# Side-chain swaps in a minibinder modelled against bacterial GTP cyclohydrolase 1

Target sequence: MTIADRNSFNSSSTPKSSGTIEILPTTAKVSPADMADAVRTIILGVAEDPNREGLLKTPDRVAKAMQFLTSGYQQSLEELINGAVFDEGHNEMVLVRDIDLFSLCEHHMLPFVGRAHIAYLPNQKVVGLSKLARIVEMYARRLQVQERLTRQIADAIQTVLEPQGVAVVIEATHMCMSMRGVQKPGAWTVTSAMVGAFQEDPKTREEFLSLIRHKPAFW

Starting binder sequence: KEYYVEMKVDDDYAYITVKDDDGNRYDFKVPNKNGFMYGFVVKDEDGDYYLMLIDKDDNEYLLKL

In silico complex, binder last:
Amino acid sequence: MTIADRNSFNSSSTPKSSGTIEILPTTAKVSPADMADAVRTIILGVAEDPNREGLLKTPDRVAKAMQFLTSGYQQSLEELINGAVFDEGHNEMVLVRDIDLFSLCEHHMLPFVGRAHIAYLPNQKVVGLSKLARIVEMYARRLQVQERLTRQIADAIQTVLEPQGVAVVIEATHMCMSMRGVQKPGAWTVTSAMVGAFQEDPKTREEFLSLIRHKPAFW
Amino acid sequence: KEYYVEMKVDDDYAYITVKDDDGNRYDFKVPNKNGFMYGFVVKDEDGDYYLMLIDKDDNEYLLKL
Repeated sequence: MTIADRNSFNSSSTPKSSGTIEILPTTAKVSPADMADAVRTIILGVAEDPNREGLLKTPDRVAKAMQFLTSGYQQSLEELINGAVFDEGHNEMVLVRDIDLFSLCEHHMLPFVGRAHIAYLPNQKVVGLSKLARIVEMYARRLQVQERLTRQIADAIQTVLEPQGVAVVIEATHMCMSMRGVQKPGAWTVTSAMVGAFQEDPKTREEFLSLIRHKPAFW
Repeated sequence: KEYYVEMKVDDDYAYITVKDDDGNRYDFKVPNKNGFMYGFVVKDEDGDYYLMLIDKDDNEYLLKL
């Protein structure tokens, strides 16, 4: 399925159609009040009353939640790293596993939830372990596709650290599939990328795999 | 060459899509009697690429791309 060659929603306008649809410029900013009004429209559209007591605050709450869950668009990789790249003794794999991941599937804006496992083999440059989890969070807090999220994390690590290799694995379940009755119970999706040494060197790869499969005795 | 693997797993099958950075796509449907957990693209000494599958018992399986 092909979208028009130009970014058809970027700075262009279309004639109004039934339903009064307007295309906003990409530079336009939508206020929190406008977002809340859109939520009120959704509540009306599902045949509910946005003025009933239980829904009275819902438009504002949803608007704030959406801003939080998409806050990764407001961050940059440069600012997140904040110059905290260090030259270390080399060649020991850096790994963080079981990073909690919460994101919104761009198809229905419903969540997918899971975990990320990330490793890199340094070439000289390293970052603190918490930075890897924050990179995951920055890209996860966007409207996403699990494969793209995996690519973005791998690319970010390659750009910042220029490592000998990167490995990224994401395991997740998708509410848009489960809640719509499309996905069998217990089904899950794994996306992965192995780059450089993790793709090419069996010893490096086997070390990574053994660590993401093995649980510490005290956890 | 970079590859991205997506594996969707249910009790009956593992559905695997492999995409490279040139836009090529490879699709696999394999019976999931083994409890597959992970899939990766690996490169051997001769420069050949394989999809490696790993099951719940840590057995490895190679499928040439």

The site on GTP cyclohydrolase 1 centred on a strand running from Trp188 to Val195, which paired with the first strand of the 65-residue binder. On one side lay the target's Glu147 and Arg151. On the other, its Val169, Met194, Leu209 and Ile212 formed a nonpolar patch bordered by Glu171, Arg205 and Arg213. Residues numbered above 65 always belong to the target, and every swap was made in the binder.

All structures and binding outcomes here are computed predictions, with no measured affinities behind them. Each trial was built on, and compared with, the current lead, initially the starting design.

## Trial 1: Val5 to Ala

Changing Val5 to Ala was disfavored by the calculation, and the starting design remained the lead. Val5, in the first strand, had shared a backbone hydrogen bond with the target's Ser192, whereas the variant could not be docked reliably. Alanine has the same backbone groups, so the cause may have been its weaker preference for strands or poorer packing within the binder.

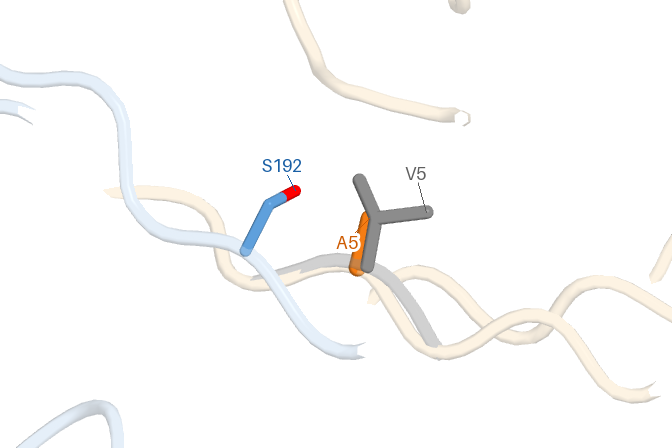
Val5 to Ala beside Ser192, with the old side chain in gray, the new one in orange and the target in blue. Dashes in these pictures mark polar contacts in a single prediction; some don't hold up in repeat predictions, and the text doesn't count them.

## Trial 2: Met52 to Leu

The predicted effect of swapping Met52 to Leu was positive, and this variant became the current lead. In the fifth strand, methionine had only grazed the target's Arg205, while leucine brushed both Arg205 and Leu209. Elsewhere, the binder's Lys43 gained packing against Gln199, and its Glu60 formed a salt bridge with Arg213. With so little direct contact, the less flexible leucine may have acted by steadying the surrounding surface.

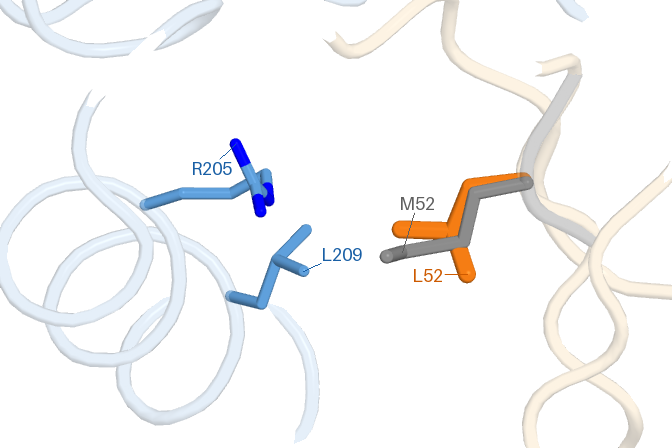
Met52 to Leu, with the target's Arg205 and Leu209.

## Trial 3: Met7 to Val and Val9 to Tyr

Together, Met7 to Val and Val9 to Tyr were far inferior by the score and were discarded. These first-strand residues had made backbone hydrogen bonds to the target's Val190 and Trp188, respectively, and Met7 had also packed against Val190. No dependable binding mode emerged for the variant. Lost methionine packing or crowding by tyrosine could have disturbed the pairing, but this trial could not distinguish them.

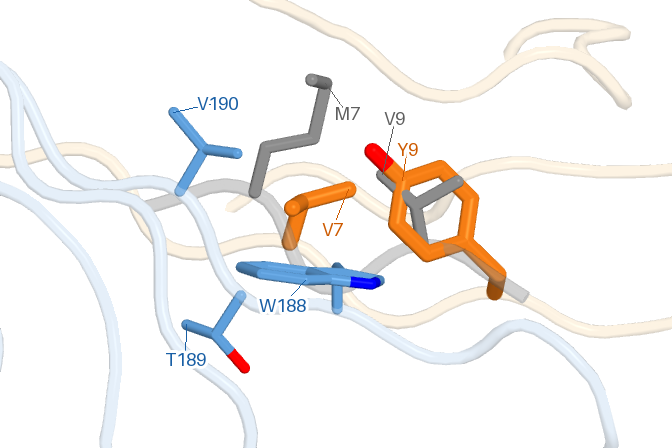
Met7 to Val and Val9 to Tyr, overlaid on the earlier design's pose beside the target's Trp188, Thr189 and Val190.

## Trial 4: Tyr4 to Thr

The calculation favored Tyr4 to Thr, which joined Leu52 in the current lead. Tyrosine had rested against the target's Arg151 and Ala193, whereas threonine packed on Glu147 and hydrogen-bonded to Arg151. That arginine also gained a salt bridge from the binder's Glu2 and a hydrogen bond from the backbone of Tyr3, although the two contacts that Lys43 and Glu60 had gained in trial 2 disappeared. A small, polar, strand-forming residue probably gave better access to Arg151 than the bulky ring had.

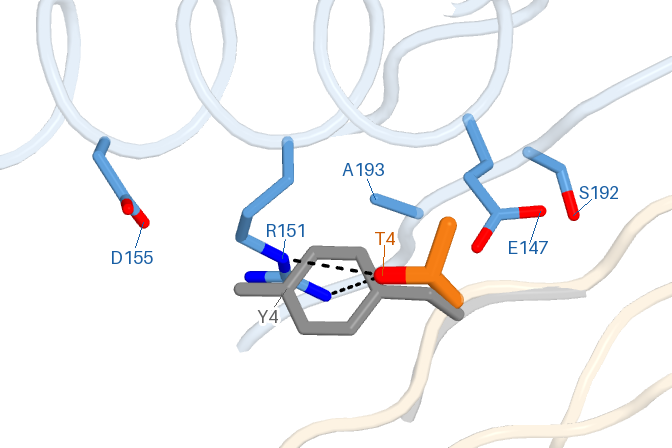
Tyr4 to Thr, with the target's Glu147, Arg151, Asp155 and Ala193.

## Trial 5: Asp57 to Glu

Asp57 to Glu was neutral by the score and was not adopted. Neither side chain at this loop position touched the target consistently. Lengthening it while keeping its charge apparently brought no useful partner within reach.

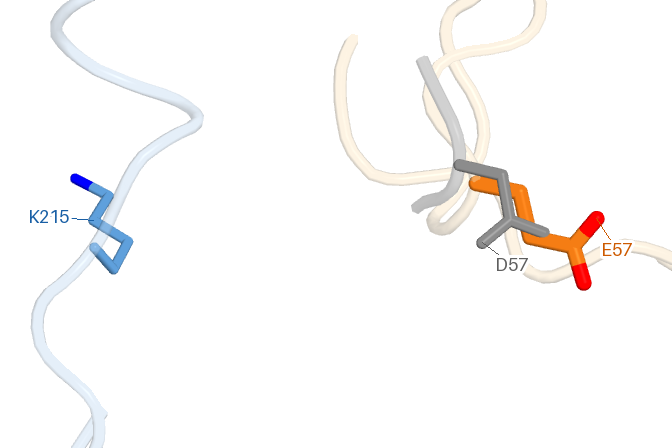
Asp57 to Glu, with the target's Lys215.

## Trial 6: Glu2 to His

The calculation was indifferent to Glu2 to His, so glutamate stayed. Both residues packed against the target's Val195 from the binder's N-terminal loop. Histidine gave up the salt bridge to Arg151 but also removed a negative charge close to Asp155, and these effects may have cancelled.

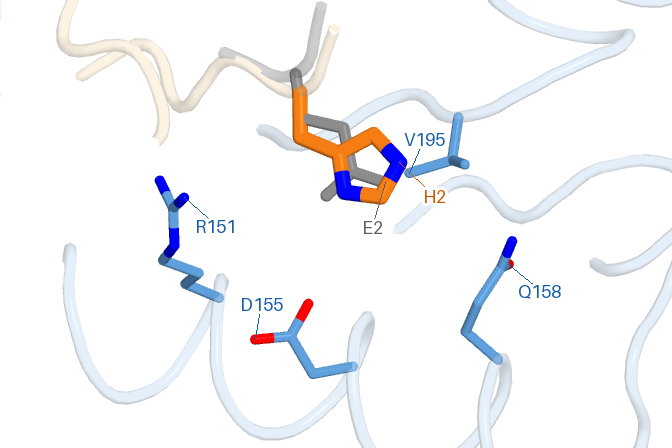
Glu2 to His, with the target's Arg151, Asp155, Gln158 and Val195.

## Trial 7: Glu6 to Gln

Replacing Glu6 with Gln had no appreciable predicted effect, leaving the current lead in place. The similarly shaped amide lay against the target's Thr189 and Thr191 just as the acid had. Charge therefore seemed to matter little at this first-strand position.

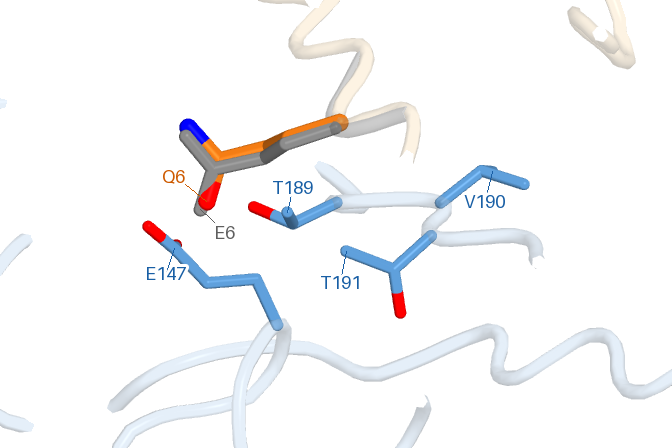
Glu6 to Gln, with the target's Glu147, Thr189 and Thr191.

## Trial 8: Lys19 to Tyr and Tyr49 to Phe

Lys19 to Tyr combined with Tyr49 to Phe scored level with the current lead, and neither was retained. In the second strand, Tyr19 still packed on the target's Glu147, with a hydrogen bond replacing lysine's salt bridge. In the fifth, Phe49 preserved the packing on Gln199 without a hydroxyl group. Each kept its partner, which may explain why the pair was tolerated.

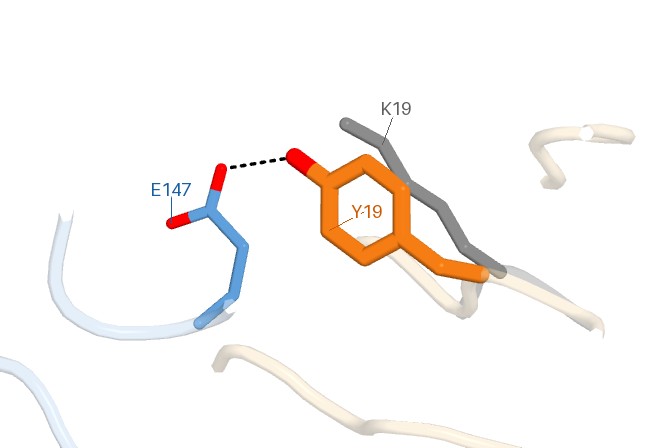
Lys19 to Tyr, with the target's Glu147.

## Trial 9: Leu52 to Val

Leu52 to Val was neither favored nor disfavored, and leucine was kept. The shorter valine lost leucine's glancing contact with the target's Arg205. The binder's Phe40 picked up Arg205 but left Val169 and Ser192, Tyr38 stopped packing on Glu171, and Lys43 regained packing on Gln199. Direct contact from position 52 thus appeared dispensable, consistent with a supporting role for a branched nonpolar residue.

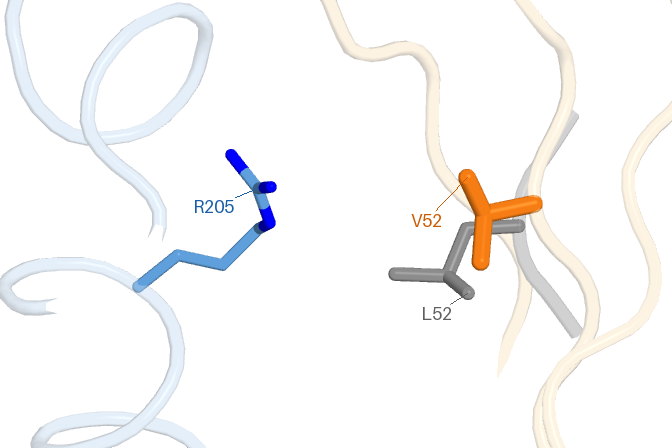
Leu52 to Val, with the target's Arg205.

## Trial 10: Tyr38 to Lys

For Tyr38 to Lys, the predicted effect was strongly negative, and the swap was rejected. From the fourth strand, tyrosine had packed against the target's Val169, Glu171 and Ile212 and hydrogen-bonded to Glu171. With lysine, the binder's placement became uncertain. Although lysine could in principle pair with Glu171, a thin, charged chain was probably a poor cover for the nonpolar surface beside it.

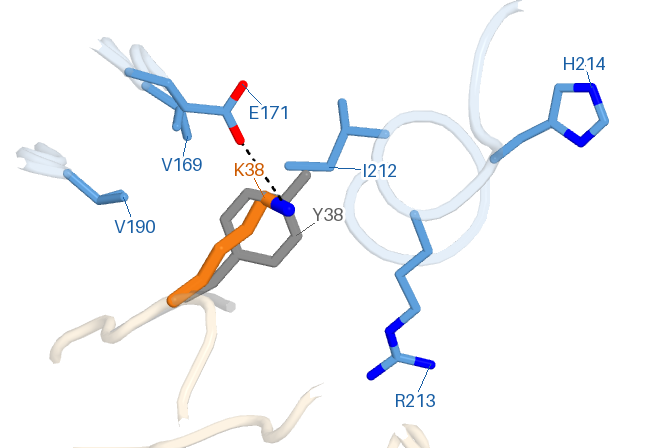
Tyr38 to Lys, with the target's Val169, Glu171, Ile212 and Arg213.

## Trial 11: Met7 to Val

On its own, Met7 to Val left the score essentially unchanged and was not carried forward. Valine, well suited to strands, maintained the backbone hydrogen bond to the target's Val190. This pointed to Tyr9, or its combination with Val7, as the likely problem in trial 3, although the lead had since changed at position 4.

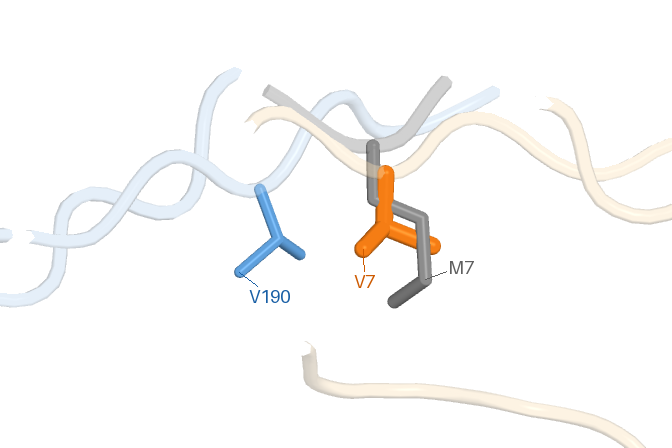
Met7 to Val, with the target's Val190.

## Trial 12: Glu6 to Leu and Val9 to Ile

The variant carrying Glu6 to Leu and Val9 to Ile was superior by the score and became the current lead. Leu6 packed on the target's Thr191 but no longer on Thr189, and Ile9 kept the backbone hydrogen bond to Trp188. The binder's Lys8 also lost contact with Thr189, and Lys19 lost its packing and salt bridge with Glu147. These contacts did not explain the gain. Greater nonpolar bulk may have stabilized the pairing strand, but neither swap was tested alone.

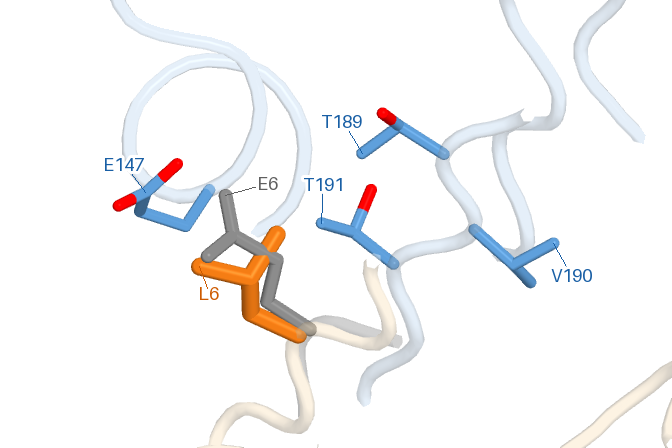
Glu6 to Leu, with the target's Glu147, Thr189 and Thr191.

## Trial 13: Phe40 to Glu

Phe40 to Glu was heavily disfavored by the calculation, so phenylalanine remained. Its ring had reached from the fourth strand to the target's Val169, Ser192, Met194 and Leu209, of which glutamate retained only Met194. The binder's Tyr38 gained packing on Leu209 and Arg213, and Leu52 on Arg205, without making up the loss. Placing a carboxylate in this largely nonpolar patch probably both sacrificed packing and incurred a desolvation cost.

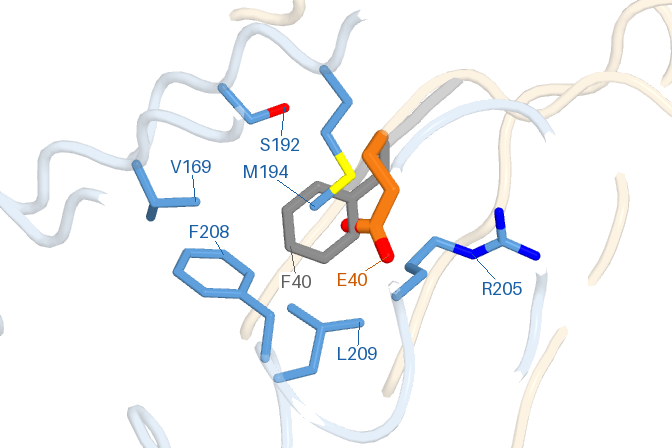
Phe40 to Glu, with the target's Val169, Ser192, Met194 and Leu209.

## Trial 14: Met7 to Gln and Asn59 to Asp

Met7 to Gln together with Asn59 to Asp had a large negative predicted effect, and both were dropped. Gln7 kept the backbone hydrogen bond to the target's Val190 and added packing there, while position 59, in the sixth strand, had no lasting target contact in either form. The target's Lys184 traded packing with Asp10 for a salt bridge with Asp11, and Leu52 packed on Arg205. Nothing in these contacts accounted for the decline. A polar amide where nonpolar Met and Val had served was one possible cause, but Asp59 could not be excluded.

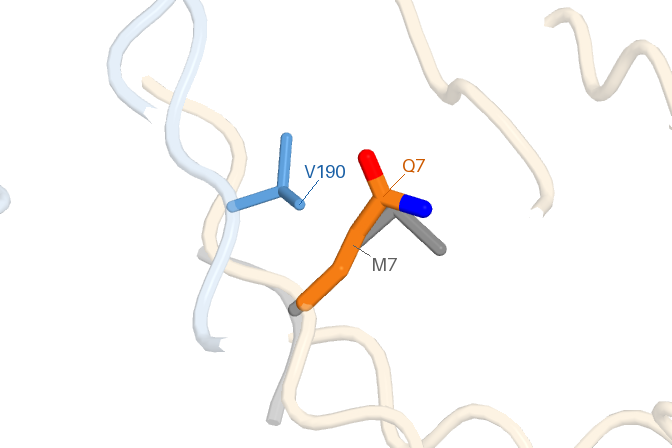
Met7 to Gln, with the target's Val190.

## Trial 15: Tyr38 to Trp and Asp58 to Gln

The score showed no clear difference for Tyr38 to Trp paired with Asp58 to Gln, and the current lead stood. Tryptophan kept the target's Ile212 and gained Arg213, but lost Val169, Val190 and Glu171, including the hydrogen bond. In the sixth strand, Gln58 still packed on Arg213 without the salt bridge. Set against the lysine result, this suggested that an aromatic ring at position 38 mattered more than its hydrogen bond, although the two swaps could have offset each other.

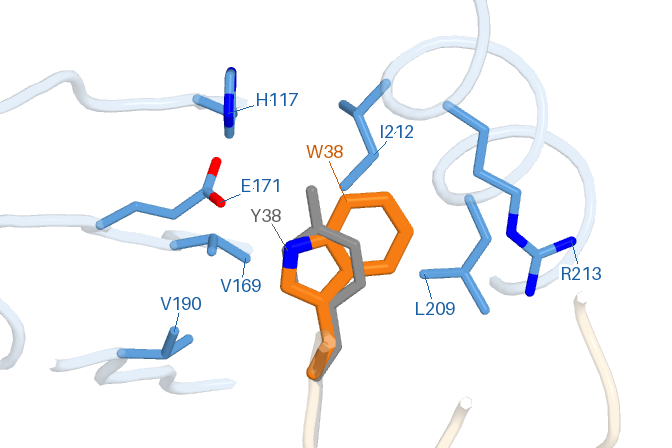
Tyr38 to Trp, with the target's Val169, Glu171, Val190, Ile212 and Arg213.

## The resulting design

The best design came from trial 12 and carried Tyr4 to Thr, Glu6 to Leu, Val9 to Ile and Met52 to Leu. It was far superior to the starting design by the score, and its interface was predicted with confidence.

Final binder sequence: KEYTVLMKIDDDYAYITVKDDDGNRYDFKVPNKNGFMYGFVVKDEDGDYYLLLIDKDDNEYLLKL

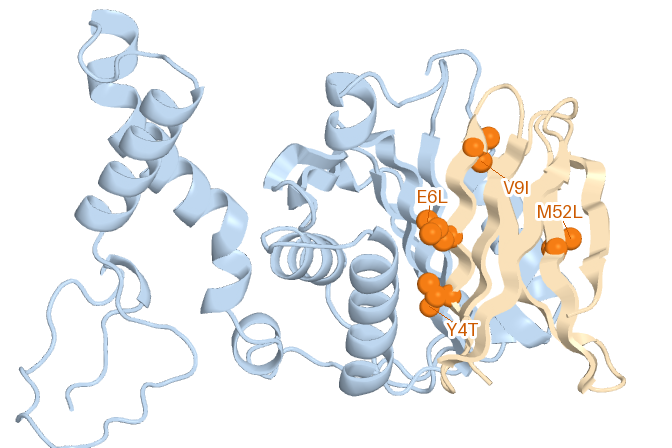
The final complex, with the target in pale blue, the binder in pale orange and side chains differing from the start as orange spheres.

## What the predictions favor for this target

The predictions favor a binder strand whose positions 5, 7 and 9 pair with the target's Ser192, Val190 and Trp188. Nonpolar, strand-compatible residues suited it: Val at 5, Met or Val at 7, and Val or Ile at 9, the last introduced alongside Leu6. They also favor aromatic rings at 38 and 40 over the target's Val169, Met194, Leu209 and Ile212, a small polar Thr at 4 facing Arg151, and a branched nonpolar residue at 52.

The calculations argue against Ala at 5, Lys at 38 and Glu at 40. Tyr at 9 and Gln at 7 are suspect, though each was seen only with a second swap. Peripheral salt bridges from positions 2, 19 and 58 appeared replaceable, so strand pairing and aromatic cover of the nonpolar patch are the features most worth preserving.